Minibinder mutants against a chalcone isomerase domain-containing protein

The target is a chalcone isomerase domain-containing protein from Reyranella.

Target sequence: MMHRRLFVTAGAAVGLIGVSTPGRAEVVWVAVSGPGNRYRLKMPLGYRYLQVPTHSGTLNSYVYMLPDKVTLELLDIVPASPHPVPSGAALATALEQAQGGMMKSWPGSTVREQRQIQTGPLTGREFVLAAAGDRFVRARFYLTPEAIYSQIAQGPMSQLGSPLVAQFFDSLRFG

Starting minibinder: MDRELRRFLKDFRAYIVNSVSEAFSGAGNSFFSEYFDVFQDALDDIDEEIEDLEDEEDEEEEEEE

Predicted starting complex, target first:
Amino acid sequence: MMHRRLFVTAGAAVGLIGVSTPGRAEVVWVAVSGPGNRYRLKMPLGYRYLQVPTHSGTLNSYVYMLPDKVTLELLDIVPASPHPVPSGAALATALEQAQGGMMKSWPGSTVREQRQIQTGPLTGREFVLAAAGDRFVRARFYLTPEAIYSQIAQGPMSQLGSPLVAQFFDSLRFG
Amino acid sequence: MDRELRRFLKDFRAYIVNSVSEAFSGAGNSFFSEYFDVFQDALDDIDEEIEDLEDEEDEEEEEEE
Repeated sequence: MMHRRLFVTAGAAVGLIGVSTPGRAEVVWVAVSGPGNRYRLKMPLGYRYLQVPTHSGTLNSYVYMLPDKVTLELLDIVPASPHPVPSGAALATALEQAQGGMMKSWPGSTVREQRQIQTGPLTGREFVLAAAGDRFVRARFYLTPEAIYSQIAQGPMSQLGSPLVAQFFDSLRFG
Repeated sequence: MDRELRRFLKDFRAYIVNSVSEAFSGAGNSFFSEYFDVFQDALDDIDEEIEDLEDEEDEEEEEEE
């Protein structure tokens, strides 16, 4: 009976009553939560939710793609069993190594900002790149025994400081 | 409907490769290996779903003859 390897949900039906959406292109934000309520964030209306369960674990993602503007994504990877994570200096090194790997996706980019961050109880890392084509990448990621989380926005450099990107990053809460 | 799903999956697949896939390979150690396995298994499943959707489209076109 079950024939699908994955599930995609369009985030349009629940709670959608636009408070007057005139001819202006205003963003309608939807509060969403991750598996097991381990996180909450807000996504623009029009987002998709993807879930790919496998024998080794599950990949989940909230994603919003505007073809000519901005992509916003929160991705989590939940292994079949919780896995110990490094602590202290070893965690900082692991986060730096993960940043280094991620940056290979944008060769020739330059780092505008990078820092260790704290979001609620979780230690993570944030970086901001200036990438080819006058584009930005802003990423936050976190390592926990239950999951790895990656929160990424990318688009034209002019959008880096936009309220859209700021609200997306500011909305994430763990636990 | 199936065309929208296929397009979304292809766009997501390309986005994932460009944003996340290198993070785990860059570590080259056992700490990330289990998460990388989940990631790779998920990508394999996405690729198979895309292929199945493409096959369905090809069959529909041949039936019109």

Every structure and every result described here comes from computation; nothing has been measured in an assay.

The first mutant carries F8V+V20Y+D41H+A42F. On the binder's first helix, Phe8 touches the target's Val8, Arg48 and Val63, while Val20 only grazes Ser150 and Ile152. On the second helix, Asp41 contacts Thr54 and hydrogen-bonds to Ser56, and Ala42 sits against Val52 and Leu59. Predicted affinity decreases sharply, and the starting design remains the best design so far. The model finds no placement it can trust, so there are no new contacts to read. One possible factor is the bulk of phenylalanine at position 42, where a small side chain had been in contact.

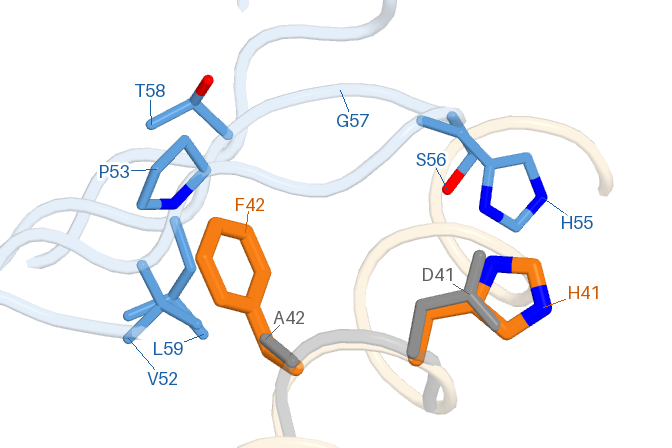
Close-up of A42F and D41H, laid onto the earlier design's pose, with old side chains gray, new ones orange and target residues, including Val52, Ser56 and Leu59, blue. Throughout, dashed lines are the polar contacts of just the one model drawn; the discussion ignores those that don't recur across predictions.

The next mutant combines L9W+S30Y+I46V. Leu9, on helix 1, rests on the target's Leu6; Ile46, on helix 2, reaches Leu6 and Val52; Ser30 has no steady contact. The set is computed to be strongly unfavorable and is dropped. Again no reliable pose emerges. Tryptophan may be too large beside Leu6, but the three replacements cannot be separated.

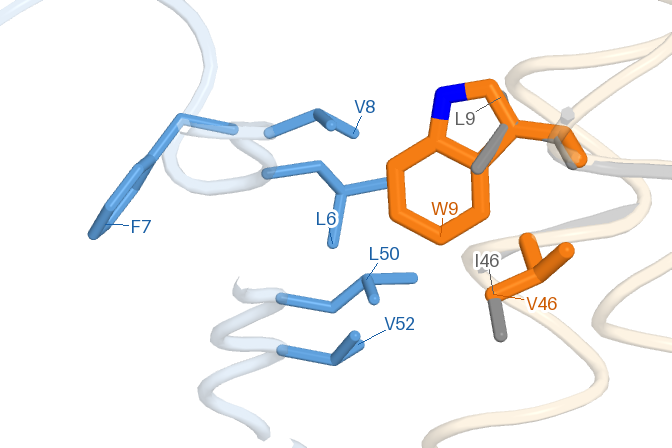
Close-up of L9W and I46V near the target's Leu6, Leu50 and Val52.

F39R+D41Y+A42L+D45Q changes four helix 2 residues of the starting design. Phe39 packs against the target's Leu59 and Ile77, Asp41 and Ala42 make the contacts already described, and Asp45 lies against Arg5. Predicted affinity falls steeply, so none of these replacements is kept. The binding pose is not dependable here either. A likely contributor is arginine at position 39, which puts a charge where an aromatic ring had met two greasy residues.

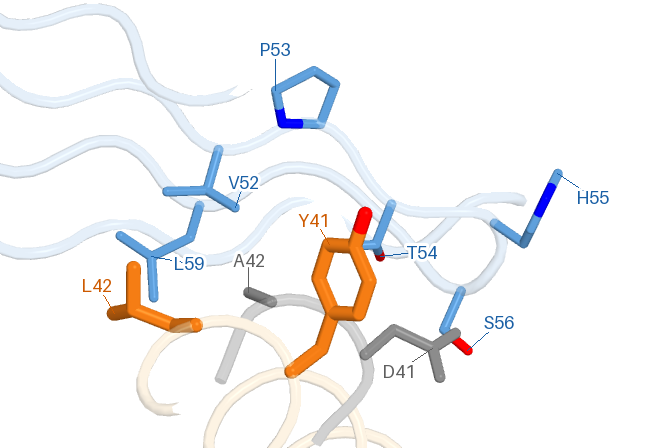
Close-up of D41Y and A42L near the target's Val52, Thr54, Ser56 and Leu59.

The mutant F8L+E22H+E34I also starts from the original design. Glu22, on helix 1, touches the target's Gly101 and Lys104; Glu34, on helix 2, touches Pro79 and hydrogen-bonds to His83. Predicted affinity is essentially unchanged, and the best design so far stays as it was. Leu8 keeps Val8 and Arg48 but loses Val63, His22 keeps both partners and adds Ser105, and Ile34 still touches His83. Leucine probably preserves enough of the greasy contact at position 8.

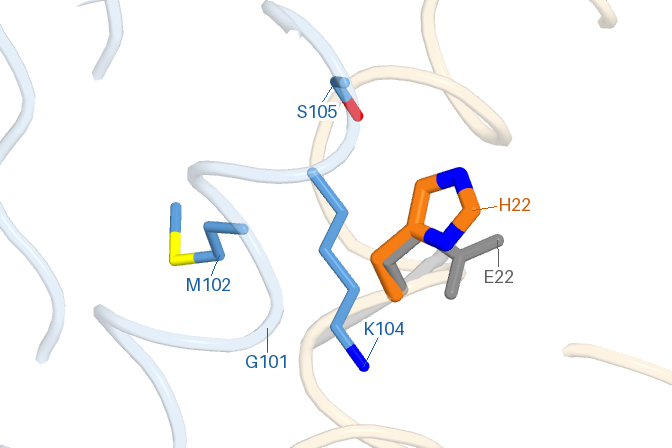
Close-up of E22H near the target's Gly101, Lys104 and Ser105.

L9N+Y35R+I46V brings in Tyr35, in the middle of the interface on helix 2. Its ring packs among the target's Ile77, Pro79, His83, Ala147 and Ile148, and its side chain hydrogen-bonds to the backbone of Thr144. The mutant is predicted to bind far more weakly and is set aside. With no trustworthy pose, the reason has to be inferred: arginine cannot replace an aromatic ring in such a largely nonpolar setting.

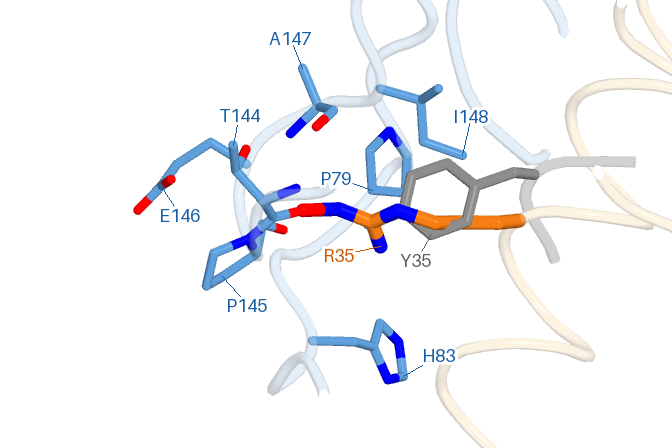
Close-up of Y35R near the target's Pro79, His83, Thr144, Ala147 and Ile148.

In E22D+F31M+F39P+D41E, Phe31 is the new position of interest. It lies on helix 2 against the target's His83, Val85, Pro86 and Leu143. Computed affinity drops by a large margin, and the mutant is not carried forward. This time the pose is readable. Asp22 loses Lys104, Met31 keeps Pro86 and gains a backbone hydrogen bond to His83, and Glu41 holds on to Thr54 and Ser56. Pro39 keeps only Ile77, and proline within a helix probably disturbs its shape.

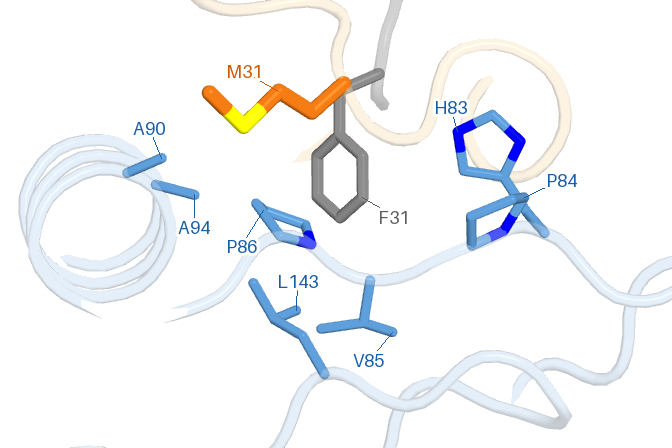
Close-up of F31M near the target's His83, Val85, Pro86 and Leu143.

E22A+F31M+Y35D alters three contact residues of the starting design: Glu22 beside Gly101 and Lys104, Phe31 beside Pro86 and its neighbors, and the buried Tyr35. The result is computed to be highly unfavorable, and the earlier design stands. No pose can be relied on. Aspartate at position 35 is short and charged, so it probably suits the nonpolar surroundings poorly.

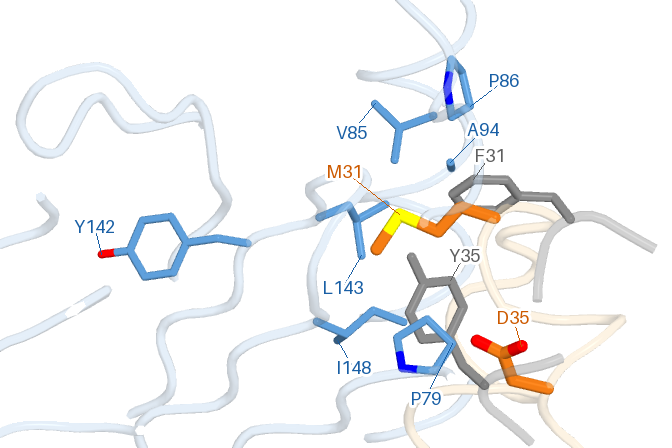
Close-up of Y35D and F31M, laid onto the earlier design's pose, near the target's Pro79, Pro86, Leu143 and Ile148.

Y15R+F31M+E65Q again tests methionine at position 31. Tyr15, on helix 1, touches the target's Met65, Thr71, Glu73 and Gln154, while Glu65, at the loose tail, touches nothing. Predicted affinity increases clearly, and this mutant becomes the best design so far. Yet Arg15 keeps only Met65, and Met31 keeps only Pro86 and Leu143. The listed contacts at the changed positions shrink, so they do not explain the gain, and it cannot be assigned to any one replacement.

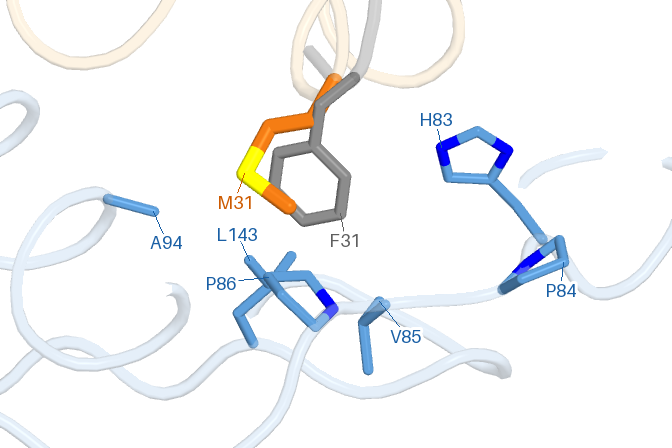
Close-up of F31M near the target's His83, Pro86, Ala94 and Leu143.

Built on that design, M1G+F12Q+E22G+E63D changes two residues without steady contacts, Met1 and Glu63, and two at the interface. Phe12, on helix 1, packs on the target's Leu50, Ser61 and Val63; Glu22 still touches Gly101 and Lys104. The combination is computed to be favorable by a clear margin and becomes the new best design so far. Gln12 keeps Leu50 and Val63 and hydrogen-bonds to Ser61, a plausible benefit of a polar side chain beside serine. Gly22 makes only faint contact, while Arg15 now also reaches Glu73.

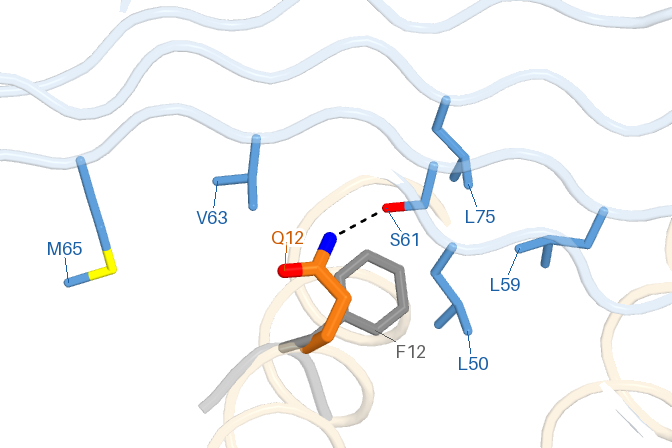
Close-up of F12Q near the target's Leu50, Ser61 and Val63.

D2L+S19A+V38L is made from this improved design. Asp2 has no steady contact, Ser19 on helix 1 brushes several residues including Glu73 and Ile152, and Val38 on helix 2 packs on the target's Ser56, Gly57, Thr58, Ile77 and Pro79. Predicted affinity decreases greatly, and the replacements are discarded. The binder shifts: Leu38 now meets Ser56, Pro79 and His83, and Phe8 loses Val8, Arg48 and Leu50. Leucine's extra size may be hard to fit at position 38, although the other changes could contribute.

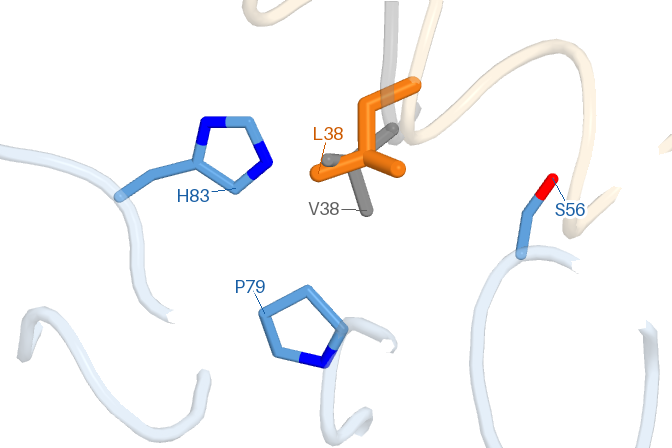
Close-up of V38L, with the old binder laid onto the new pose, near the target's Ser56, Pro79 and His83.

S30T+Y35Q+V38A+E48L changes two central contacts, Tyr35 and Val38, along with Ser30, which barely reaches His83, and Glu48, which has no steady partner. It is computed to be very unfavorable, so the best design so far is retained. The pose moves again. Gln35 forms a side-chain hydrogen bond to the backbone of Ser56 but loses Tyr35's former partners, and Ala38 touches only Thr54. Losing the aromatic ring and trimming valine probably leave too little nonpolar contact.

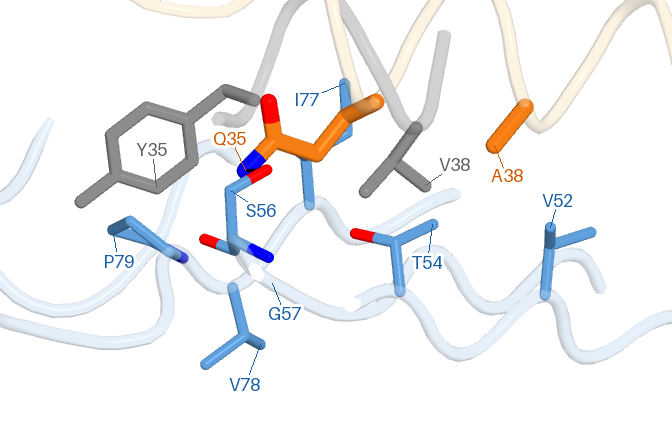
Close-up of Y35Q and V38A, with the old binder laid onto the new pose, near the target's Thr54, Ser56, Ile77 and Pro79.

In S25G+V38L+D58E, leucine returns at position 38, while Ser25 and Asp58 have no steady target contact. Predicted affinity again drops heavily, and nothing is carried forward. Leu38 keeps Ser56, Gly57 and Ile77 but loses Thr58 and Pro79. This fits the idea that leucine is oversized here, though glycine at position 25 might also loosen the first helix.

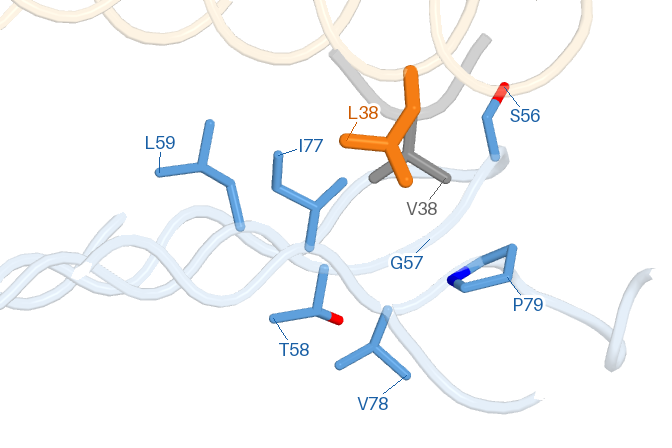
Close-up of V38L near the target's Ser56, Gly57, Thr58, Ile77 and Pro79.

G26D+E34A+E49A works around the edges of the interface. Gly26, at the end of helix 1, only grazes the target's Gln97 and Gly101; on helix 2, Glu34 touches His83 and Glu49 touches Leu6. Predicted affinity hardly moves, and the existing best is kept. Ala34 and Ala49 retain their contacts, which suggests that neither glutamate's charge matters much here.

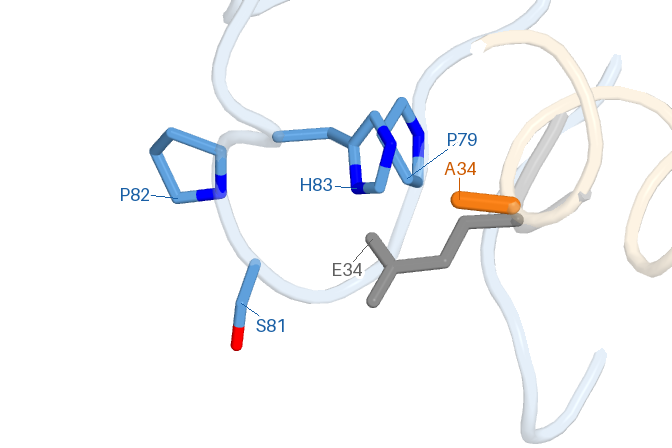
Close-up of E34A near the target's Pro79, Ser81 and His83.

A23M+G26D+E34A adds a change on helix 1, where Ala23 packs on the target's Ala98, Met102 and Phe141. The computed affinity is about the same, so the design does not change. Met23 loses Ala98 but keeps Met102 and Phe141, perhaps because a flexible, greasy side chain can adapt to them.

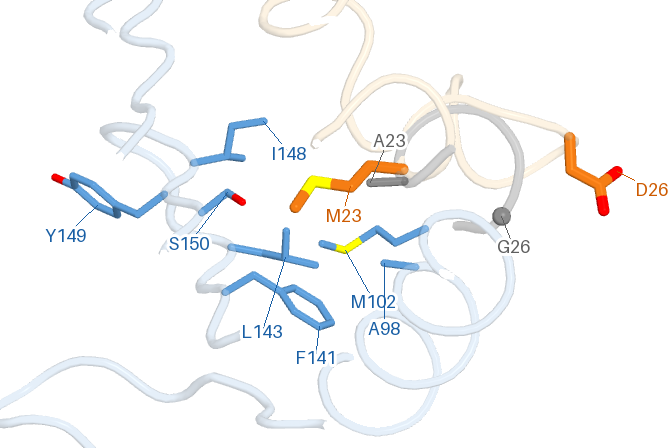
Close-up of A23M and G26D near the target's Ala98, Met102 and Phe141.

L5Y+A23V+E34P tests Leu5, which sits on the target's Val8 near the start of helix 1, together with Ala23 and Glu34. No meaningful change in affinity is predicted, and the mutant does not replace the best. Tyr5 still meets Val8, Val23 keeps all three of alanine's partners, and Pro34 touches Pro79 and His83. These nonpolar contacts largely persist, which may be why the result holds steady.

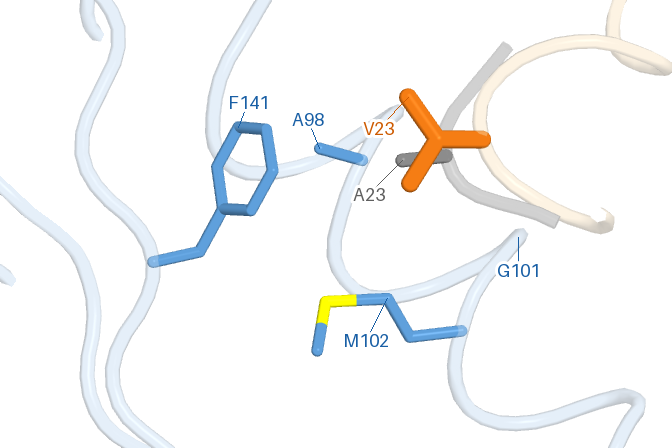
Close-up of A23V near the target's Ala98, Gly101, Met102 and Phe141.

A14D+N18Q+M31Y+F32L spans both helices. Ala14 has no steady contact; Asn18 makes a backbone hydrogen bond to the target's Ser105; Met31 makes one to His83 and packs on Pro86 and Ala94; Phe32 lies on Phe141 and Leu143. Predicted affinity stays level, and the best design so far is unchanged. Gln18 keeps its backbone bond and adds Trp106 and Gln154, while Tyr31 keeps only Pro86 and Leu32 only Leu143. Gains and losses may simply offset one another.

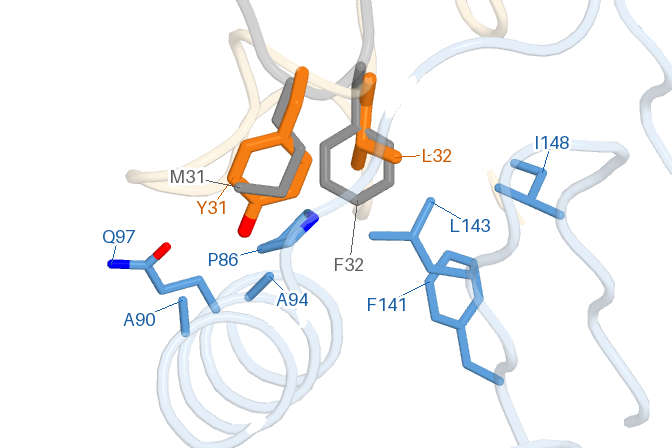
Close-up of M31Y and F32L near the target's Pro86, Ala94, Phe141 and Leu143.

N18E+G26Y+D41T revisits three positions: Asn18 beside Ser105, Gly26 at the interface edge, and Asp41, which touches Thr54 and hydrogen-bonds to Ser56. The mutant is computed to be neither better nor worse to any useful degree, so it is not adopted. Glu18 gains Trp106 and a hydrogen bond to Gln154 but sits close to the target's Glu73, where like charges should repel. Tyr26 packs on Gln97 and Gly100, and Thr41 keeps Thr54 but loses the bond to Ser56.

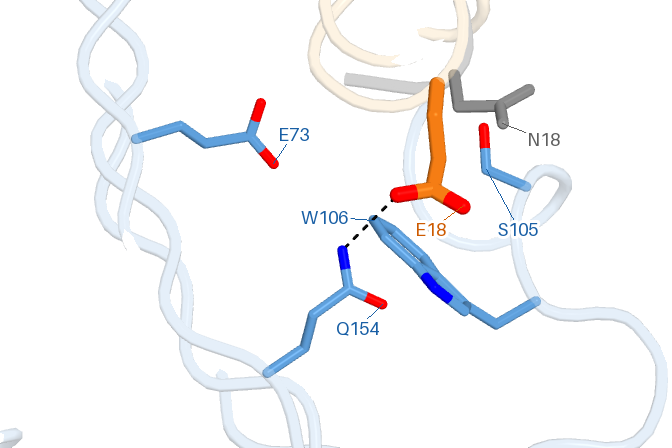
Close-up of N18E near the target's Glu73, Ser105, Trp106 and Gln154.

S19V+D37Y+F39I changes Ser19, which lightly touches the target's Glu73, Leu75, Met102, Ser150 and Ile152; Asp37, which brushes Ser56; and Phe39, which packs on Ile77. Predicted affinity decreases by a large amount, and the replacements are rejected. Val19 now packs on Trp106 and Ile152, while Tyr37 and Ile39 keep their partners. The contacts do not clearly explain the drop; loss of the aromatic ring at position 39 is one possibility.

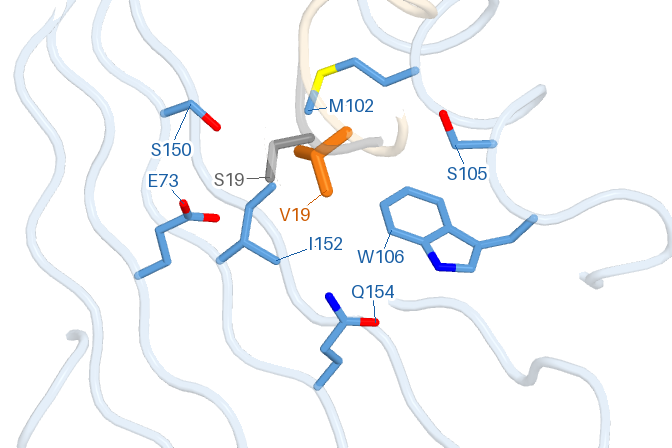
Close-up of S19V near the target's Glu73, Met102, Trp106, Ser150 and Ile152.

The overall best is therefore the M1G+F12Q+E22G+E63D mutant, which also carries Y15R+F31M+E65Q. It is predicted to bind far more strongly than the starting design.

Final design: GDRELRRFLKDQRARIVNSVSGAFSGAGNSMFSEYFDVFQDALDDIDEEIEDLEDEEDEEEEDEQ

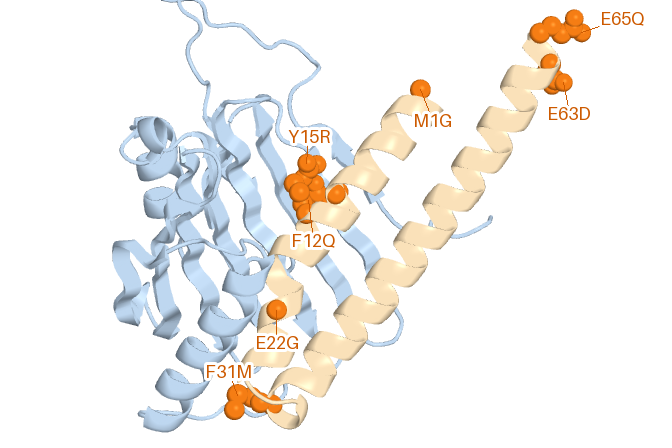
The whole final complex, with the target pale blue, the binder pale orange and the side chains that differ from the start shown as orange spheres.

For this target, the predictions favor a firm nonpolar core on the binder's second helix. Position 35 appears to need tyrosine, whose ring meets Pro79, His83, Leu143, Ala147 and Ile148 and whose side chain bonds to the backbone of Thr144; arginine, aspartate and glutamine all appear in sharply weaker mutants. Valine is favored at 38, since leucine and alanine both coincide with large losses. Phenylalanine is favored at 39 over arginine, proline or isoleucine, and small alanine at 42 over leucine or phenylalanine. Because these changes always came in groups, each preference is well supported but not isolated.

On the first helix, a greasy residue suits position 8, next to Val8 and Arg48. Glutamine at 12 can combine nonpolar contact with a hydrogen bond to Ser61, and arginine at 15 sits near Glu73; both belong to improved combinations. Leucine at 9 and serine at 19 are safest left alone, though the evidence there is less direct. Positions 5, 18, 23, 26 and 34 look more forgiving, as does 31, where methionine and tyrosine both appear workable. Above all, the predictions advise against putting charge into the core, breaking the second helix with proline at 39, or resizing the side chains at 38 and 42.